Side-chain swaps in a nanobody against a lipocalin-like protein

The target was a lipocalin-like domain-containing protein from Cytophagales: MKHVVLLLSLLLVLACSKSDDTVSPNNLIGTWRLITYCKPASSSTCMTVDVPSNKGVFITFNYAGEFNEFYENTKPVEYSFLGCFGGNYKTEGNNIRIMAACMSSMNGKLIPLLSLTGNRLVLNPYSTGEYVFIRR

The starting nanobody, numbered sequentially along its chain, was: QWQLVESGGGLVQAGGSLRLSCTASGFTVSSIVMGWYRQTAGNEREWVAFILEDGTLYYADSVKGRFTISRDNAKNTVYLQMNSLKPEDTAVYYCAAINIKGRLTFHWGQGTPVTVSS

A model of the two together, with the target as the first chain:
């Protein structure tokens, strides 16, 4: 009786934690490394940029609604997501609203969340192409 | 009471240089994020540059390689060195102290006008 109940409880916990390629706010929490992105060039075009493996561009999302962007062995002039060190964020359906200090509007920027899995995040902050992240 | 006073604005020819100063009182400029913004008539304020508590520097794409933000803790002052100025840099420049912990909040200076003539 106890071993059967324990087994069912364990299976339920594992089933609840097996969310993979769905858009979920809980999957967003943590630190993400920028791998490649399409940097805006002109009105509707962009240029693909790969971040070298010895350079780090990171973004974080935490439970307090804080967004941060930070760098290792590089500067935002070389490689960046928003080039804003941080601010706040809010999930809004399949989008993320980021309110960062580098933005002209205090209402922030509504950024499409194109893909979110356990280890991969894809955002489209400028509507010109994908910014691809891997979980750190 | 926190105050930010900008100075150093003026009229300059394209290709010229200006150095803006922002002197703070009521807090230490190294204890908070400090930044420069600019505003043209009819538009929202545009971010220009940040200096973080740890000295990390951030720049808007439009000013990279031309503008340098710096801090002098002994004078409690933040600077914006503006080189290779363009007519598009014409704006009122504002210093800000920026709290990013919890709710994003700004403390603004009164602004210093910069005009770049062609």

Every structure and outcome described here was predicted by computation, and none was measured.

The first design combined L104H and F106M in CDR3 and ranked worse than the starting sequence. L104 had lain against target A100 and A101, with a backbone hydrogen bond to target N88, while F106 had met target A101 and M106. The variant could not be placed reliably, so weaker packing on this nonpolar patch was only a possible cause.

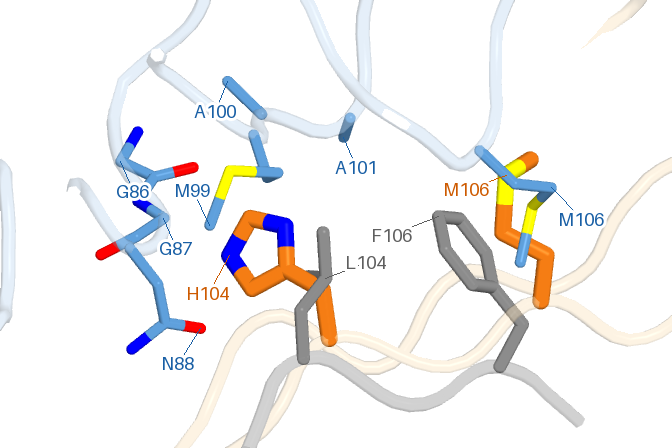
L104H and F106M near target N88, A100, A101 and M106, with old side chains gray, new ones orange and target residues blue. Each close-up shows one of several predicted models, with close polar atoms joined by dashes; only those that persist from model to model count as bonds in the text.

Pairing L57I in CDR2 with L104D also ranked worse. L57 had made no consistent contact, and no dependable model of the new complex emerged. A charged aspartate beside the target's alanines seemed the likelier liability, although neither swap was tested alone.

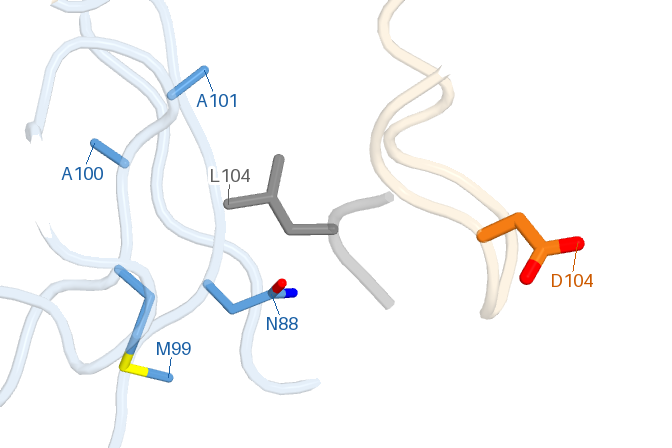
L104D overlaid on the parent's pose, beside target N88, M99, A100 and A101.

The CDR3 swaps I100W and K101N were predicted to be harmless, leaving the rank about unchanged. Tryptophan kept the isoleucine's contact with target F85 and also reached G86 and A101. However, K101's faint contact with target E66 disappeared, as did the backbone hydrogen bond from binder G102 to E66. Gains and losses may have cancelled, and the parent sequence was kept.

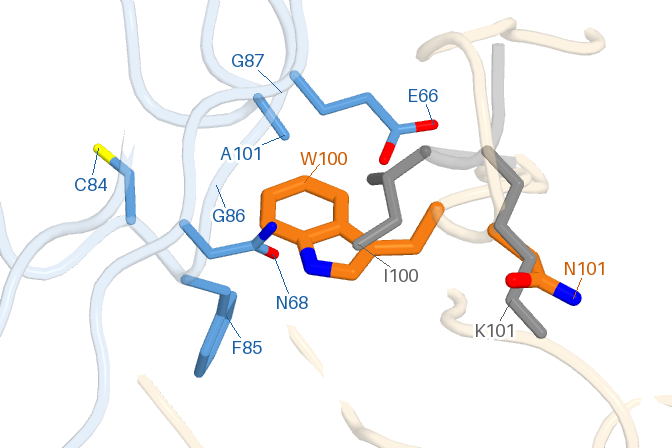
I100W and K101N with target E66, F85, G86 and A101.

A design carrying L52F and Y58T in CDR2 ranked worse. Both original residues had rested on target F85, and Y58 also on target P76 and G83. Reshaping the surface around F85 may have spoiled the fit, but the variant's placement was too uncertain to tell.

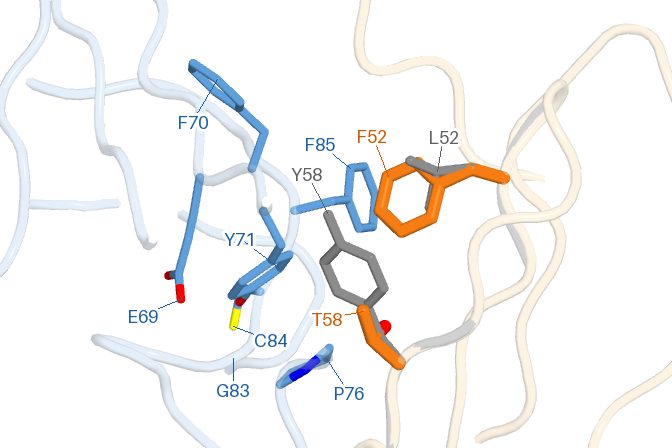
L52F and Y58T overlaid on the parent's pose, near target P76, G83 and F85.

V33F in CDR1, together with L104W, was predicted to be harmful. V33 had touched target F85, and L104 target A100 and A101. Large aromatic rings might have crowded either site, though no trustworthy arrangement was obtained to show this.

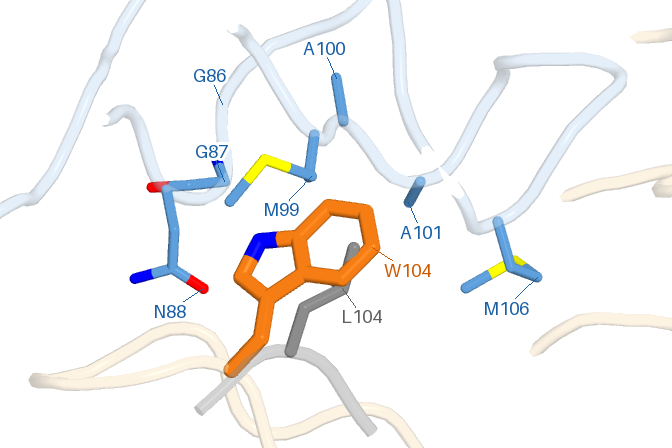
L104W among target N88, M99, A100, A101 and M106.

With T56L and Y58N in CDR2, the nanobody ranked far better. T56 had lacked a stable contact, whereas leucine lay against target K75 and F85. N58 retained the contact with target P76 and formed a hydrogen bond to the backbone of G83. Elsewhere, binder I100 gained target G86, while V33 lost target F85 and L104 lost target A101. The gain plausibly came from added nonpolar packing together with a small amide suited to the loop's backbone. This design became the parent sequence.

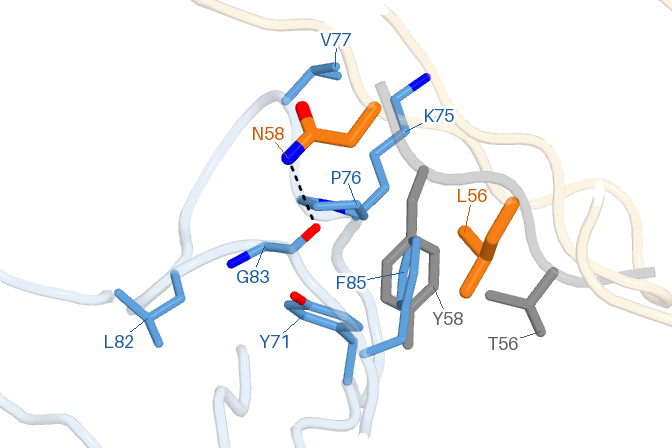
T56L and Y58N with target K75, P76, G83 and F85.

L56D and G102Y together ranked far worse than the new parent sequence, and gave no reliable complex. Aspartate put a charge where leucine had met target K75 and F85. Binder G102 had hydrogen-bonded through its backbone to target E66 and N88, perhaps in a conformation that a bulky residue could not adopt. Either swap could have been responsible.

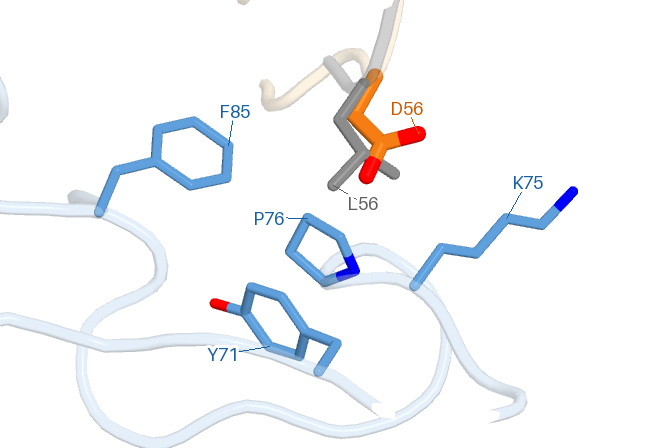
L56D overlaid on the parent's pose, beside target Y71, K75, P76 and F85.

F50V in CDR2 and R103I in CDR3 were jointly predicted to be helpful. F50 had contacted target F85, A101 and C102, but valine reached only F85, and binder F106 lost target A101. Residue 103 only grazed target N88 before and after. The contacts therefore did not explain the improvement. Both swaps were carried forward.

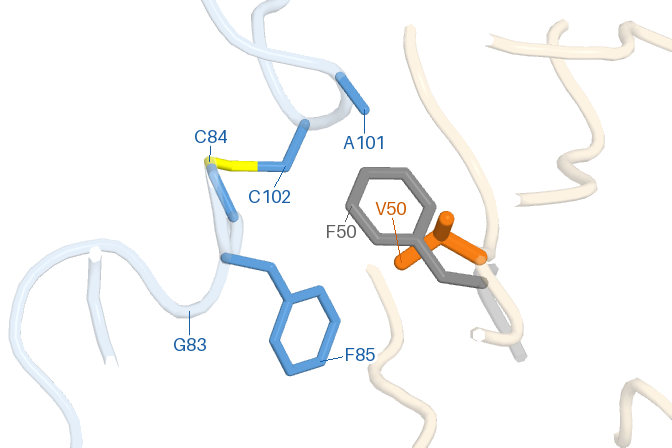
F50V facing target F85, A101 and C102.

The reversions L56T and I103R ranked worse. Threonine touched target P76 and F85 where leucine had touched K75 and F85, and residue 103 remained marginal to target N88. The shorter, more polar threonine may have buried less surface, but the returning arginine could also have contributed.

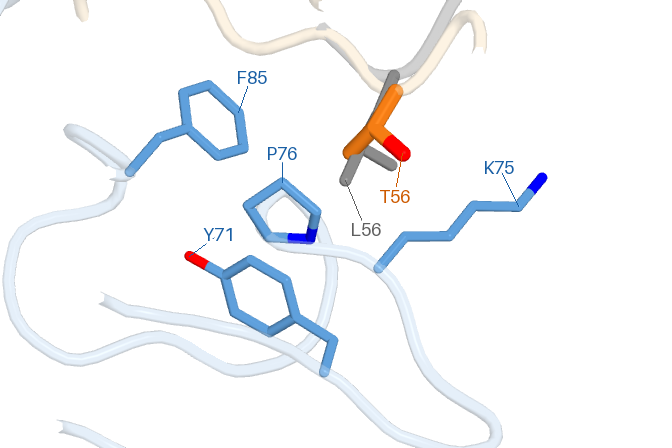
L56T with target Y71, K75, P76 and F85.

Combining L56M with L104Y was predicted to be very harmful. Methionine exchanged target K75 for P76 while keeping F85. Tyrosine kept target M99 and A100, added M106 and hydrogen-bonded to the A100 backbone, but the bond from binder 104 to target N88 was lost, along with that from G102 to target E66. Binder K64 also came near the like-charged target K39. Lost backbone bonds and repulsion may have outweighed the extra packing.

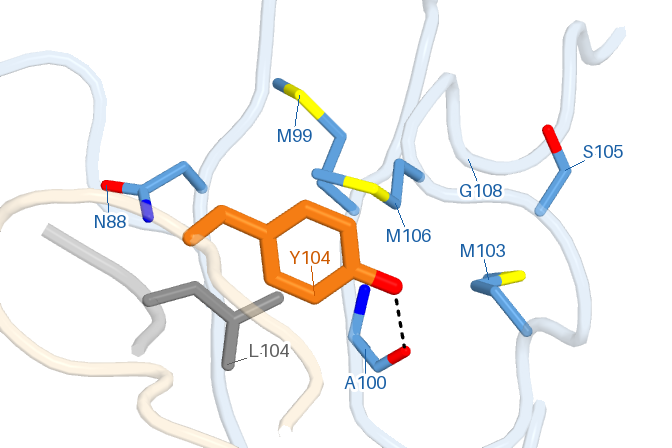
L104Y with target N88, M99, A100 and M106.

The design with L56I and N58F ranked far worse. Isoleucine, branched closer to its backbone than leucine, made no lasting contact. Phenylalanine spread across target Y71, P76, G83 and F85 but could not supply the asparagine's hydrogen bond to G83. Binder V33 and I100 gained target F85, and I98 gained target A101, apparently without making up for these losses.

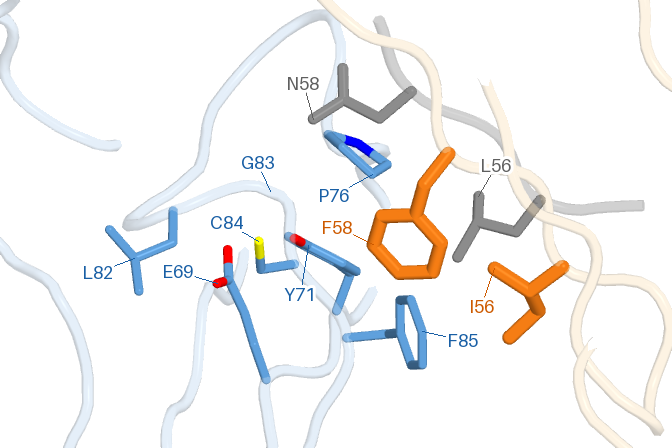
L56I and N58F near target Y71, P76, G83 and F85.

V50L, accompanied by N99K in CDR3, ranked better. Leucine extended beyond target F85 to recover A101 and C102. Binder I98 and F106 also gained target A101, and I100 gained target F85. Residue 99 had no persistent contact in either form, so fuller packing around position 50 was the more likely, though unproven, cause. Both swaps entered the parent sequence.

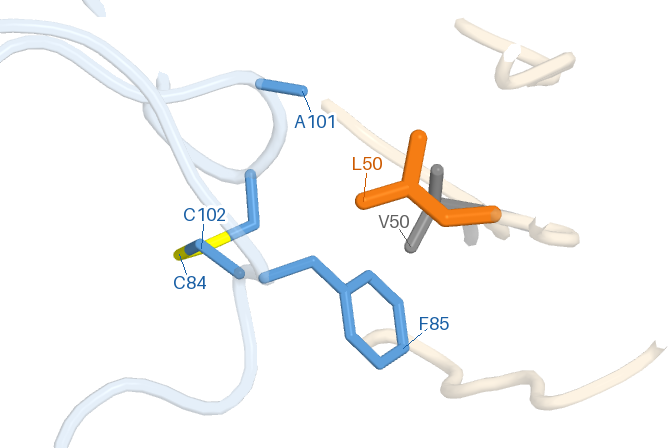
V50L facing target C84, F85, A101 and C102.

Restoring starting residues through L50F and I103R was predicted to be strongly harmful. Phenylalanine met target F85, A101 and C102 just as leucine had, and residue 103 still only brushed target N88, so the contacts offered no explanation. The result agreed with the earlier gain on replacing F50 and R103, again without separating them.

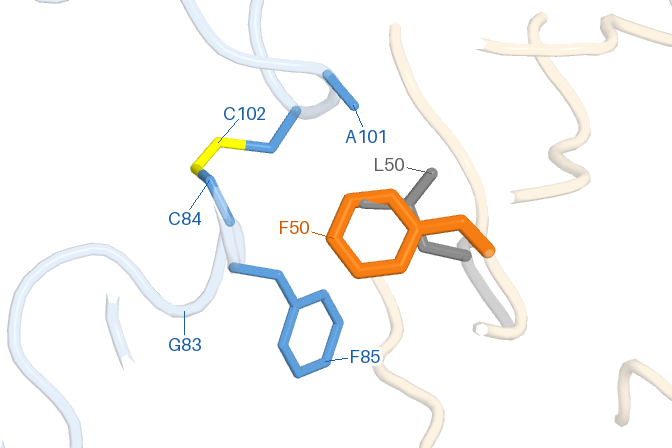
L50F with target F85, A101 and C102.

N58Y paired with K101Y ranked far worse. Y58 leaned on target F85, giving up the asparagine's contact with P76 and its bond to G83. Binder L56 lost target K75 and F85, and I100 lost target G86, while residue 101 stayed at the fringe of target E66. The larger ring at 58 may thus have displaced the nearby leucine.

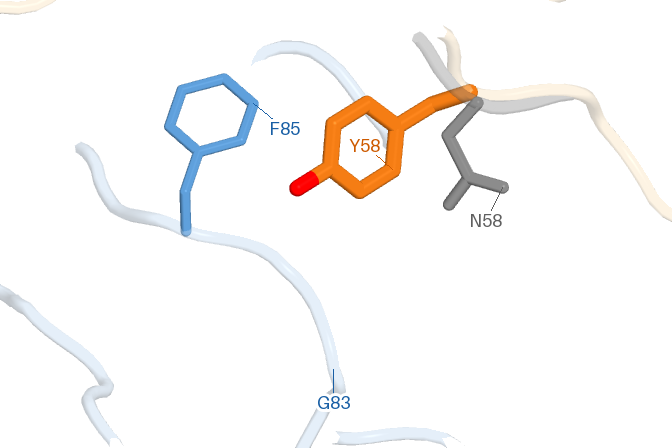
N58Y near target G83 and F85, with the parent overlaid on the variant's pose.

A design joining L56D to N58Y likewise ranked far worse. Leucine had contacted target Y71, K75, P76 and F85 in the parent sequence, whereas aspartate held none of them, despite the positive charge of K75. Y58 again traded target P76 and G83 for F85, I100 lost target G86, and F106 lost target A101. This suggested that the site around K75 rewarded nonpolar packing more than an opposite charge.

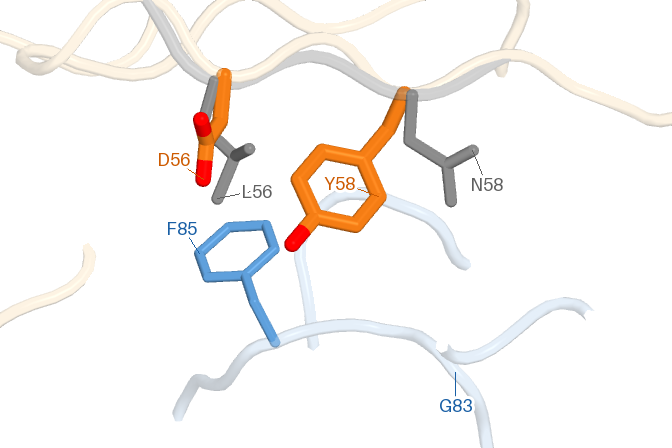
L56D and N58Y near target G83 and F85, with the parent overlaid on the variant's pose.

The best design overall carried F50L, T56L, Y58N, N99K and R103I. It ranked far better than the start and had a confidently predicted interface. Its sequence was: QWQLVESGGGLVQAGGSLRLSCTASGFTVSSIVMGWYRQTAGNEREWVALILEDGLLNYADSVKGRFTISRDNAKNTVYLQMNSLKPEDTAVYYCAAIKIKGILTFHWGQGTPVTVSS

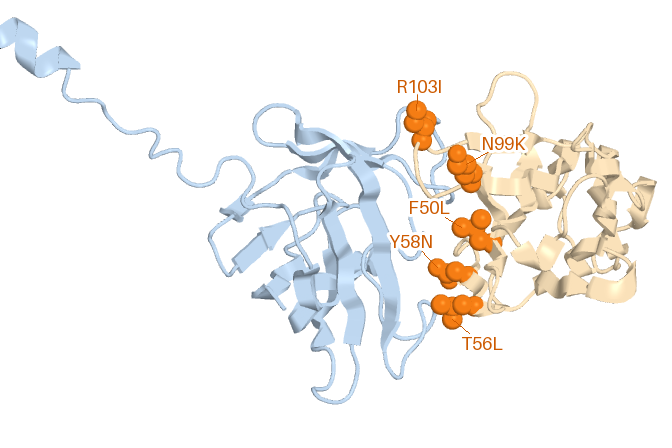
The whole complex, with the target pale blue, the binder pale orange and side chains differing from the start as orange spheres.

Taken together, the predictions favored a binder that surrounded target F85 with aliphatic side chains, namely leucines at 50, 52 and 56 and isoleucine at 100, where tryptophan also seemed tolerated. At 58 they favored asparagine, which could bond to the backbone of target G83. The target stretch from M99 to M106 was met by nonpolar binder residues W47, L50, I98, L104 and F106, with hydrogen bonds from framework Y37 and E44, although the framework was never varied. The backbone at binder G102 and L104 secured target N88, with G102 also holding E66. K99 and I103 accompanied gains but had no clear interface role.

The predictions disfavored designs that replaced L56, even with similar side chains, put an aromatic ring at 58, restored F50 with R103, or altered G102 or L104. Because swaps came in pairs, these preferences remained inferences. Added contacts from larger rings were no guarantee of a better rank, and the favored combination was moderately sized nonpolar side chains with the backbone hydrogen bonds left intact.